Editing a minibinder against the phosphatase YwlE

The target is YwlE from Eubacteriales, a low molecular weight protein-tyrosine-phosphatase. The binding site centres on an exposed strand, with helices and loops around it that offer both hydrophobic and acidic side chains.

Target sequence: MEQIIFICTGNTCRSPMAEGLFRAHNGEEKTGLTAASAGLYTENGLPASANAVAAAGERGADISAHRSQQLTAEMAENAKYLVCMTGSHYDRLCELFPDCADKIFTLLPEDISDPFGGDLATYRRSAAEIDKGVQAVIKNLSR

Starting sequence of the 90-residue minibinder: MLSRREQRRLIEETLRLARENAREIREKLSFFNPGQRTAAILKLSDGSTGYADIYQSEDGYIVITRVVVKDREGNLIAREDGLNYLIPPQ

Predicted complex (target, then binder):
Amino acid sequence: MEQIIFICTGNTCRSPMAEGLFRAHNGEEKTGLTAASAGLYTENGLPASANAVAAAGERGADISAHRSQQLTAEMAENAKYLVCMTGSHYDRLCELFPDCADKIFTLLPEDISDPFGGDLATYRRSAAEIDKGVQAVIKNLSR
Amino acid sequence: MLSRREQRRLIEETLRLARENAREIREKLSFFNPGQRTAAILKLSDGSTGYADIYQSEDGYIVITRVVVKDREGNLIAREDGLNYLIPPQ
């Protein structure tokens, strides 16, 4: 089954919320894609931040079991789409995986705000931005 | 090191190939919203690879904002930032 992989730096804040929200909106059934998330620069096995779990949970996405993973070349090559949170993520992905450049997309035209180090209200703002982008992606890919 | 003329030739070839492949590029962009950034990968006549940074405008133009060209070994051999190259809707 082909994957859509959501990308941020650490895979503990923004991209786990994107993955969870994609599933919560039945994105896998609607698009036929399997959701995953990964980080550009992280360690494997880190939990999602507590505020990310809480903010996603308020929107119906249970990400409490999430464990971070480093994006590898094999993952990028096998994915159908790589969807990142910011223009900086986009630029870095294109540098690291130039042969994958045509399947890398930003989630929204605007950068998703970085909630790292912030309180729950900060994570709620990022989750709202992500939810908007995820719903748009599901709509476009289900056509 | 490529001359300025040769770099310009590679940039222009990449832009021309993007125009020639506009239907395929537009089809891919239709899966995402206007303004979402992605790239088109274009194989040049000399075996180098052109990367066009693209998005679709609200009114359906393909907008190319940057071209990067890498040789077969992956070395950067030409680059143009700050473009506003427009491919009209079809």
């Amino acid at each position: 089954m082909e994957q859509i992989i959501f990308i941020c730096t650490g895979n503990t804040c923004r991209s786990p919320m994107a993955e969870g929200l994609f599933r919560a909106h039945n994105g896998e059934e609607k698009t036929g894609l399997t959701a995953a998330s990964a980080g550009l620069y992280t360690e494997n096995g880190l939990p999602a931040s507590a505020n990310a779990v809480a903010a996603a949970g308020e929107r119906g996405a249970d990400i409490s079991a999430h464990r971070s993973q480093q994006l590898t070349a094999e993952m990028a090559e096998n994915a159908k789409y790589l969807v990142c949170m910011t223009g900086s993520h986009y630029d870095r992905l294109c540098e690291l995986f130039p042969d994958c450049a045509d399947k890398i997309f930003t989630l929204l035209p605007e950068d998703i705000s970085d909630p790292f180090g912030g309180d729950l209200a900060t994570y709620r703002r990022s989750a709202a931005e992500i939810d908007k982008g995820v719903q748009a992606v599901i709509k476009n890919l289900s056509r | 090191m490529l001359s300025r003329r040769e770099q310009r030739r590679l940039i222009e070839e990449t832009l021309r190939l993007a125009r020639e492949n506009a239907r395929e590029i537009r089809e891919k962009l239709s899966f995402f919203n206007p303004g979402q950034r992605t790239a088109a990968i274009l194989k040049l006549s000399d075996g180098s690879t052109g990367y066009a940074d693209i998005y679709q405008s609200e009114d359906g133009y393909i907008v190319i904002t940057r071209v990067v060209v890498k040789d077969r070994e992956g070395n950067l051999i030409a680059r143009e930032d700050g473009l506003n190259y427009l491919i009209p809707p079809q």

The target's strand runs from Ile104 to Thr106, and binder residues 36 to 39 lie along it. On one side, binder Phe31 and Phe32 meet a hydrophobic patch made of target Tyr81, Phe105 and Leu141. On the other, the binder's strands face target Tyr90, Asp91 and the stretch from Pro98 to Asp102.

All structures and binding changes described here are computational predictions, not experimental observations. Each design makes one edit to the baseline, meaning the best binder so far, and is compared with it.

Design 1. The edit is Arg37 to Asp, in the loop before the binder's first strand. The arginine rests against target Tyr90 and Thr106, and its backbone hydrogen-bonds to Thr106. With this edit, the binder is predicted to bind far less avidly. No reliable bound structure emerges. Aspartate probably gives up the long side chain's packing while bringing negative charge toward an acidic surface.

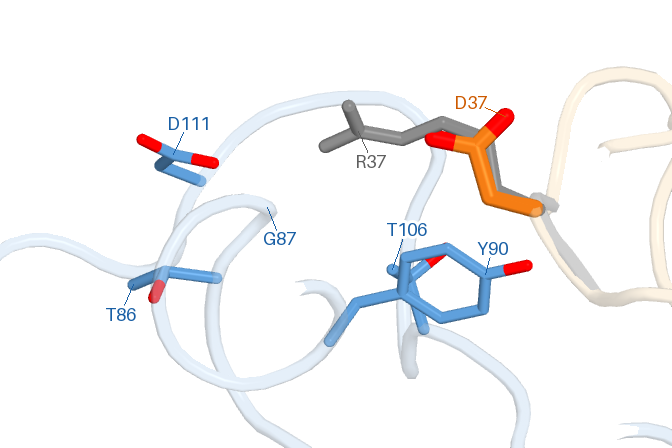
Arg37 to Asp, laid onto the earlier design's pose near target Tyr90 and Thr106, with the old side chain gray, the new one orange and target residues blue. In every panel, a dashed line is a polar contact in that particular model; a bond that most other predictions lack is treated as absent in the text.

Design 2. Phe32 to Arg changes a loop residue whose ring lies against target Tyr81 and Phe105. The predicted outcome, with the baseline as the point of comparison, is a large loss. The binder cannot be placed on the target with confidence. A likely cause is the cost of pulling a charged group out of water and onto a hydrophobic patch.

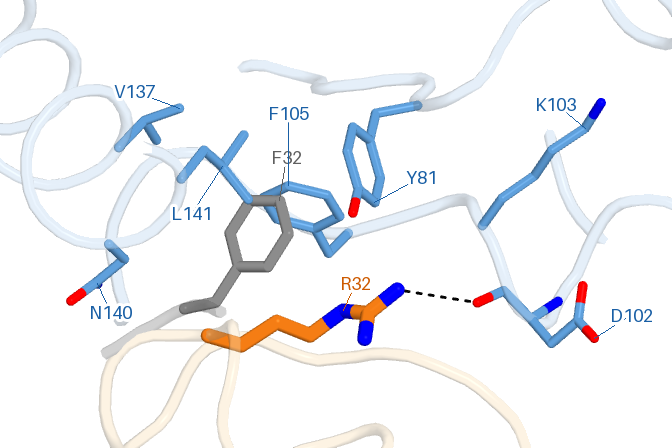
Phe32 to Arg, with target Tyr81, Phe105 and Leu141.

Design 3. Phe31 to Tyr adds a hydroxyl to a ring in the binder's first helix that contacts target Leu141. Here is the call: predicted binding is about flat, and the baseline stays. The tyrosine only grazes target Asn140, Leu141 and Arg143, which suggests that in this setting the hydroxyl is accommodated but finds nothing useful to do.

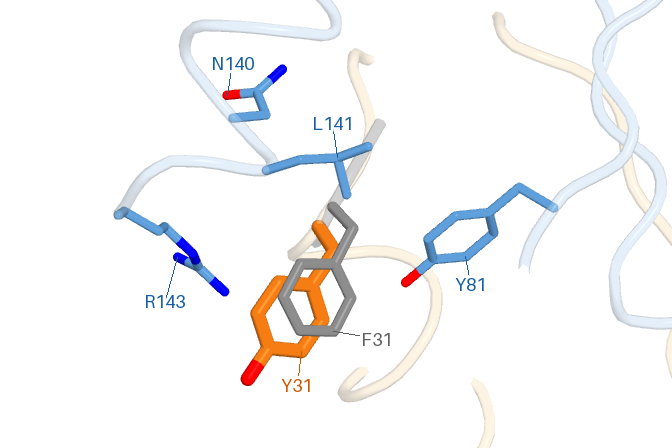
Phe31 to Tyr, with target Asn140, Leu141 and Arg143.

Design 4. Phe32 to Leu replaces the ring lying on target Tyr81 and Phe105 with a smaller, branched side chain. The variant is modelled as a better binder than the baseline, and the edit is carried forward. Leu32 sits against Phe105 and no longer packs with Tyr81. Leucine keeps the hydrophobic character that arginine lacks, and it may fit the patch more easily than a rigid ring.

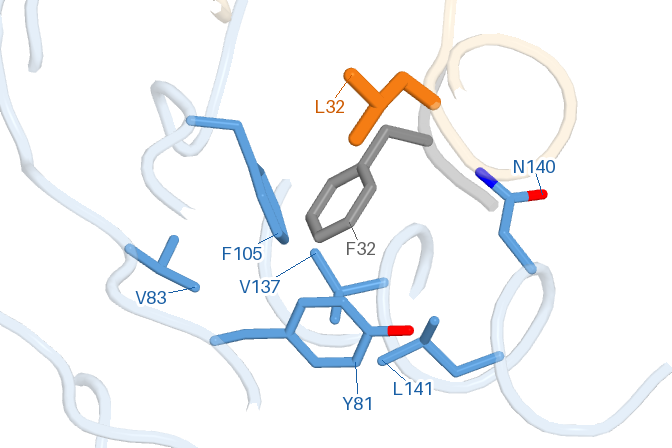
Phe32 to Leu, with target Tyr81, Phe105 and Val137.

Design 5. Phe31 to Tyr is now made beside binder Leu32. In this baseline, Phe31 contacts target Tyr81, Phe105 and Leu141, and its backbone hydrogen-bonds to Asn140. With the edit, the binder is expected to bind much less avidly. The complex has no dependable predicted arrangement. Phe31 seems to sit deeper in the patch once its neighbour is smaller, so a hydroxyl tolerated in design 3 may now be buried without a partner. An edit's effect can depend on the residues around it.

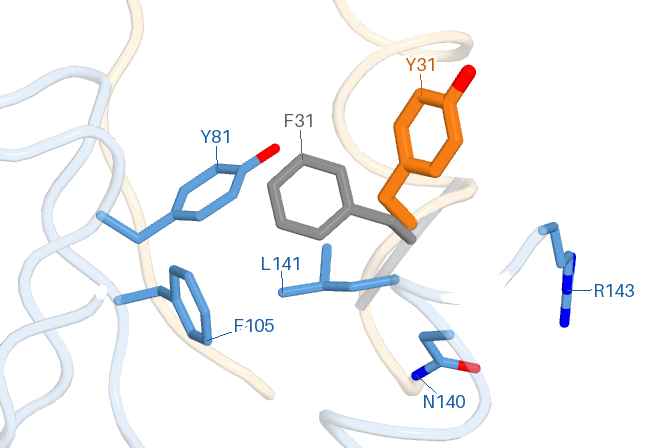
Phe31 to Tyr, with target Tyr81, Phe105 and Leu141.

Design 6. Gln36 to Trp alters a loop residue that hydrogen-bonds to the backbone of target Thr106 and Leu107 and lies against Leu107 and Leu108. Relative to the baseline, the computed outcome is a heavy loss. The binder's position becomes uncertain. Tryptophan presumably cannot reproduce the hydrogen bonds of glutamine's slim amide, and its bulk may crowd the target's backbone.

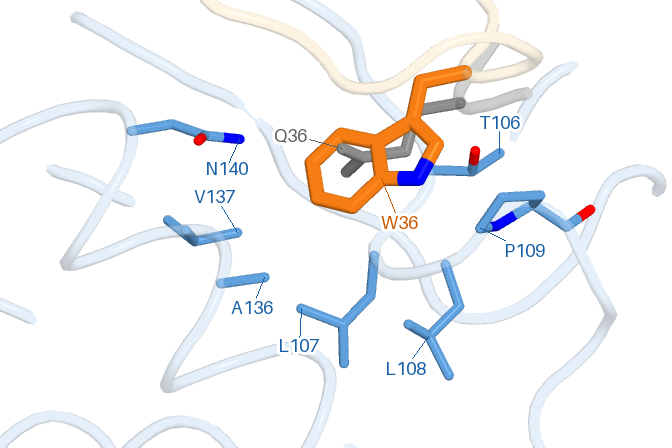
Gln36 to Trp, with target Thr106, Leu107 and Leu108.

Design 7. Ile41 to Val removes one carbon from a first-strand residue in contact with target Ala101 and Asp102. The call for this edit is that predicted binding is down. There is no trustworthy structure from which to read new contacts. Valine generally suits a strand, so the likelier trouble is that it is too short to reach the target well.

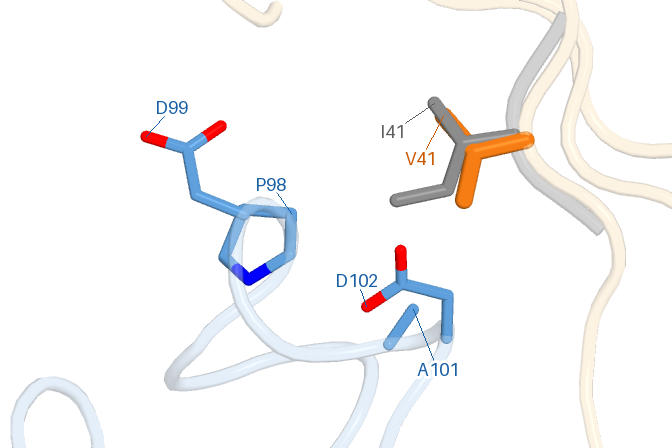
Ile41 to Val, with target Ala101 and Asp102.

Design 8. Arg66 to Lys exchanges one positive residue for another in the third strand, where the arginine forms a salt bridge with target Asp91. This variant is predicted to be a worse binder than the baseline. Lys66 hardly reaches Asp91. Keeping the charge appears insufficient, perhaps because the bridge needs arginine's length and its broad guanidinium group.

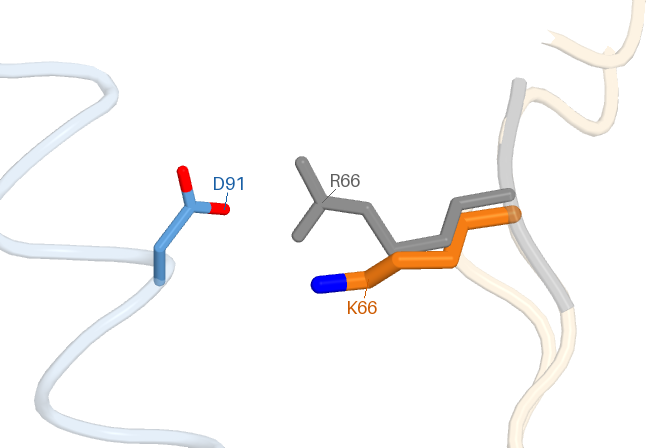
Arg66 to Lys, with target Asp91.

Design 9. Lys70 to Arg makes the reverse exchange further along that strand, where the lysine only brushes target Glu95 and Pro98. With this edit, the binder is predicted to bind far more avidly, and it becomes the baseline. Arg70 settles against Pro98. Since the charge is unchanged and no salt bridge appears, the gain plausibly comes from a longer, flat-ended side chain lying on the proline ring.

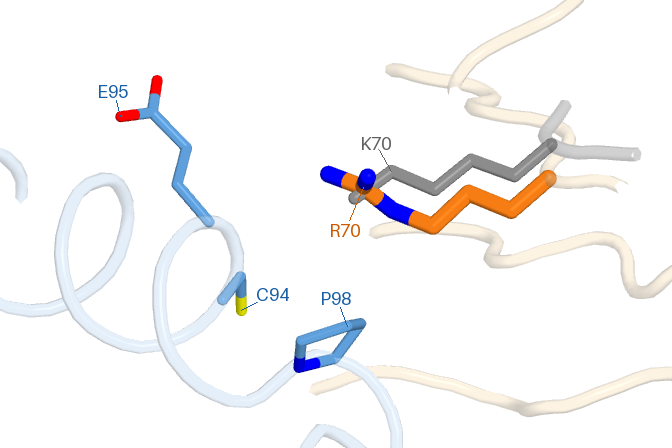
Lys70 to Arg, with target Cys94, Glu95 and Pro98.

Design 10. Arg37 to Tyr replaces a residue that, in this baseline, forms a salt bridge with target Asp91 as well as its contacts with Tyr90 and Thr106. The modelled outcome against the baseline is a loss. Tyr37 retains the packing and the backbone hydrogen bonds, and binder Gln36 gains a contact with target Pro109, but the salt bridge is gone. Losing positive charge near Asp91 probably outweighs the added contact.

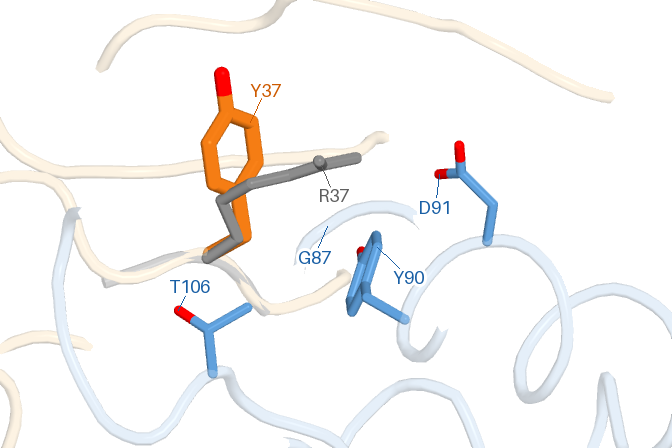
Arg37 to Tyr, with target Tyr90, Asp91 and Thr106.

Design 11. Phe31 to Leu changes a helix residue that now touches target Tyr81, Phe105, Asn140 and Leu141, with a backbone hydrogen bond to Asn140. Here the call is that computed binding is up, so Leu31 joins the baseline. Of those contacts, the leucine keeps only the one with Leu141. The contacts do not explain the gain, though a compact side chain might let the helix sit more comfortably.

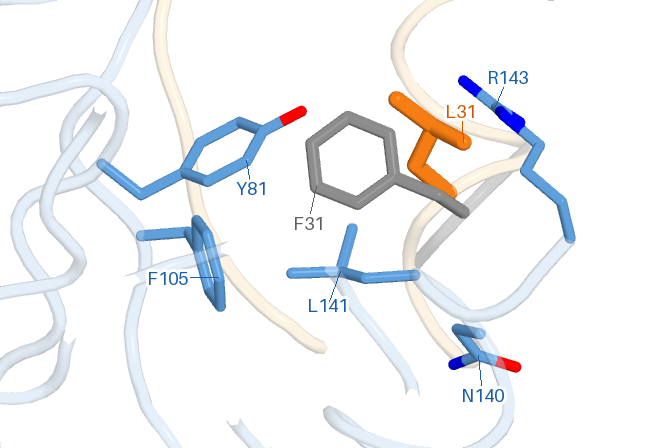
Phe31 to Leu, with target Tyr81, Phe105, Asn140 and Leu141.

Design 12. Arg70 to Tyr puts an aromatic ring where the arginine lies against target Pro98. The variant is expected to be a far worse binder than the baseline. Tyr70 makes only glancing contact with Pro98, although binder Tyr51 picks up target Ala101. Aromatic rings often stack well on proline, but from this position tyrosine, like lysine, seems unable to match arginine's reach and shape.

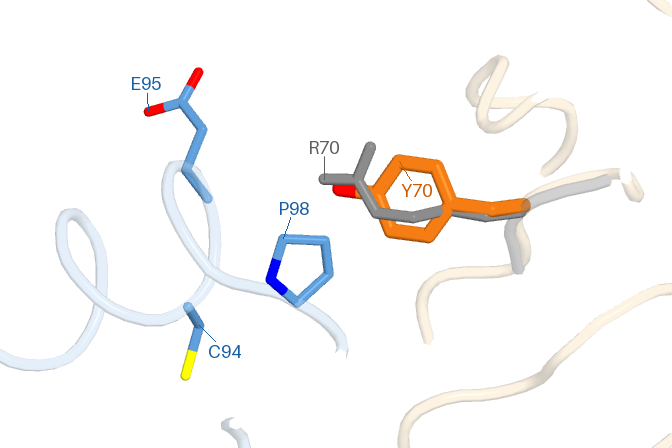
Arg70 to Tyr, with target Glu95 and Pro98.

Design 13. Leu31 to Arg places a charge at the helix position that contacts target Leu141. With this edit, the modelled binder holds the target much less avidly. Arg31 still lies against Leu141, so a lost contact is not the explanation. The charge is probably unwelcome beside the hydrophobic patch, and nearby target Arg143 may repel it.

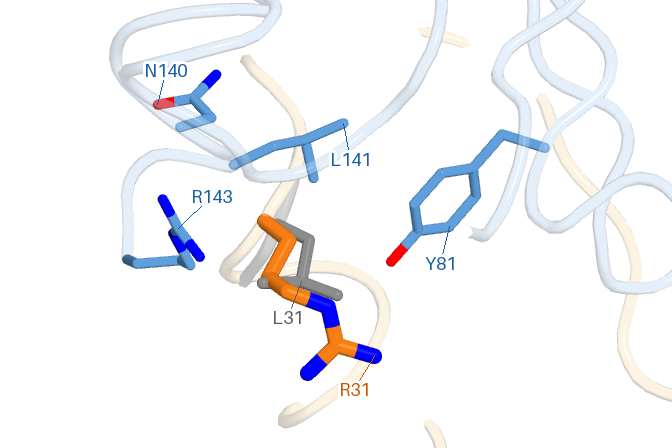
Leu31 to Arg, with target Leu141 and Arg143.

Design 14. Arg37 to His shortens the loop residue that rests on target Tyr90 and Thr106 and pairs with Asp91. Compared with the baseline, the predicted outcome is a large loss. His37 keeps the backbone hydrogen bonds to Thr106 and the contact with Tyr90, but loses both the salt bridge and the packing on Thr106. Together with aspartate and tyrosine, this suggests that length and positive charge both matter here.

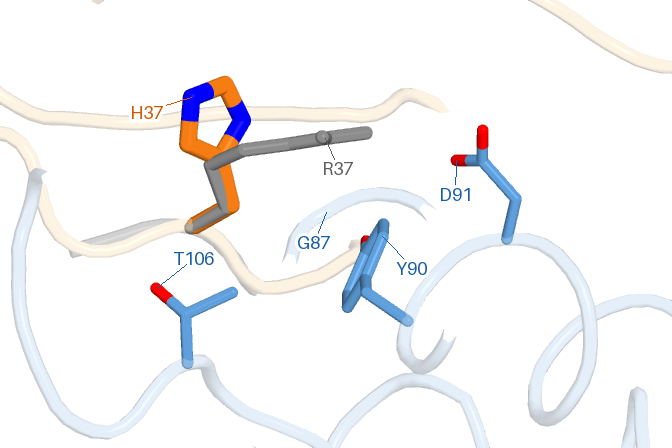
Arg37 to His, with target Tyr90, Asp91 and Thr106.

Design 15. Asp53 to His edits the second strand, where the aspartate touches and hydrogen-bonds to target Tyr90 and sits close to target Asp91. The call is that predicted binding is up, and the edit is kept. His53 preserves the interactions with Tyr90 and also reaches target Cys94, while binder Tyr51 gains contact with target Ala101. The benefit likely combines extra packing with relief of the repulsion between neighbouring negative charges.

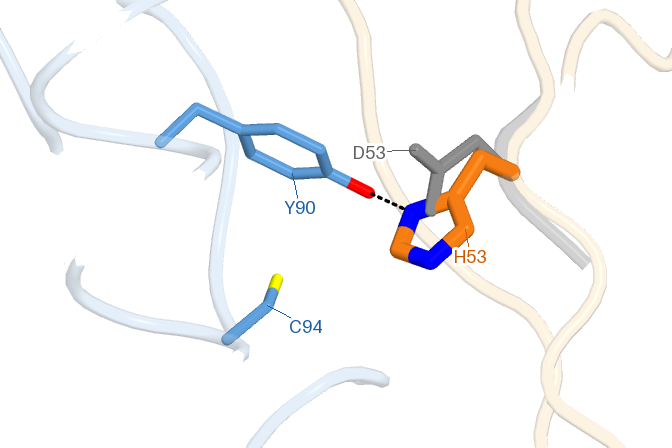
Asp53 to His, with target Tyr90 and Cys94.

Design 16. Ile41 to Gln swaps the hydrophobic side chain on target Ala101 and Asp102 for a polar one. The variant is computed to be a worse binder than the baseline. Gln41 hydrogen-bonds to the backbone of target Asp99 and stays against Asp102, but leaves Ala101. A new hydrogen bond must compete with water, and it may not repay the lost hydrophobic contact.

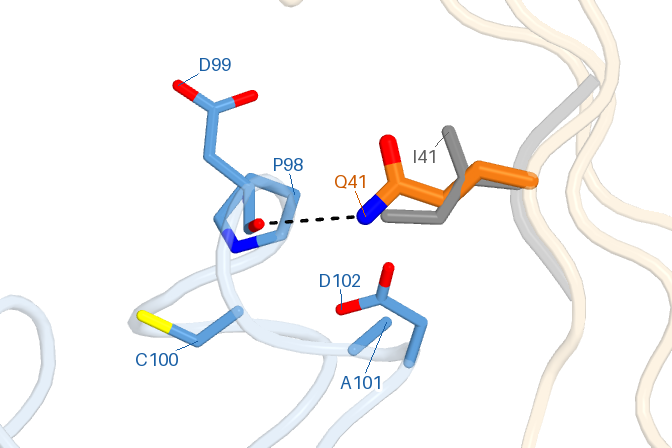
Ile41 to Gln, with target Asp99, Ala101 and Asp102.

Design 17. Ser45 to Lys adds a positive charge at a binder loop position that has no lasting contact with the target. With this edit, the binder is expected to bind about as before, and the baseline is unchanged. The lysine finds no steady partner either. Positive charge seems to offer little when it lies away from the interface.

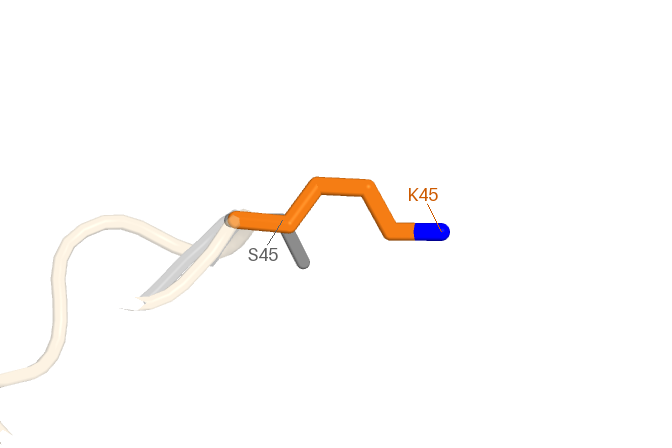
Ser45 to Lys, with no target residue close enough to be drawn.

Design 18. Asn33 to Tyr enlarges a loop residue that hydrogen-bonds to target Asn140. The predicted outcome, set against the baseline, is a loss. Tyr33 lies against target Pro109 and Ala136, and the hydrogen bond disappears. The small amide may help position the loop in a way that the added packing cannot replace.

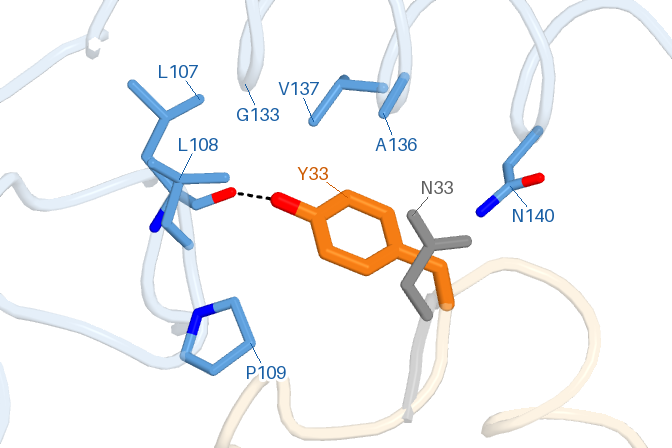
Asn33 to Tyr, with target Pro109, Ala136 and Asn140.

Design 19. Ile41 to Leu moves the branch point of the side chain touching target Ala101 and Asp102. Here is the call: modelled binding is roughly flat, so Ile41 stays. Leu41 contacts the same residues. Read alongside valine and glutamine, this suggests that size and hydrophobicity matter more here than the exact branching.

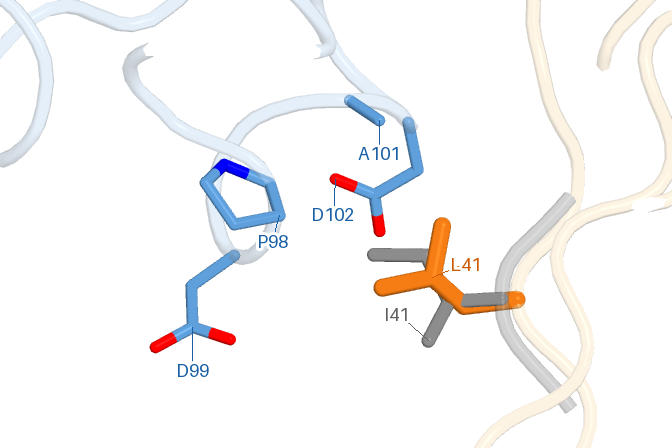
Ile41 to Leu, with target Ala101 and Asp102.

The best overall is design 15, which carries Phe31 to Leu, Phe32 to Leu, Asp53 to His and Lys70 to Arg. It is predicted to bind far better than the starting binder, and its interface is modelled with confidence.

Final sequence: MLSRREQRRLIEETLRLARENAREIREKLSLLNPGQRTAAILKLSDGSTGYAHIYQSEDGYIVITRVVVRDREGNLIAREDGLNYLIPPQ

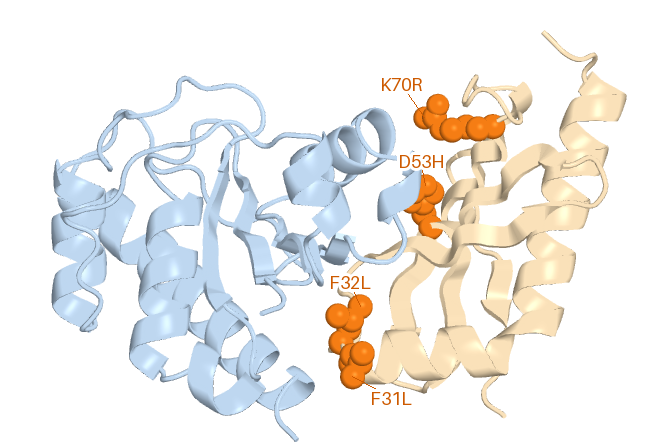
The whole final complex, with the target pale blue, the binder pale orange and the side chains that differ from the start shown as orange spheres.

At the centre of this site, the predictions favor a binder that hydrogen-bonds along the target's exposed backbone from Ile104 to Leu107, as binder Gln36, Arg37 and Thr38 do, while the backbone of binder Thr38 and Ala39 engages target Tyr90. Position 36 prefers glutamine to bulky tryptophan, and position 33 prefers asparagine, bonded to target Asn140, to tyrosine. Position 37 prefers arginine to aspartate, tyrosine or histidine. The reason remains tentative, because only its backbone bonds persist in the final model.

On the hydrophobic side, the predictions favor leucines at binder positions 31 and 32, against target Leu141 and Phe105. Arginine is best avoided at either, as is tyrosine at 31 beside Leu32.

On the acidic side, they favor isoleucine or leucine at binder position 41 against target Ala101, and histidine at 53 against target Tyr90 and Cys94. Arginine is preferred at binder position 66, where it pairs with target Asp91, and at 70, where it lies on target Pro98. The choices to avoid on this face are a shorter or polar residue at 41, lysine in place of either arginine, tyrosine at 70, and negative charge close to target Asp91.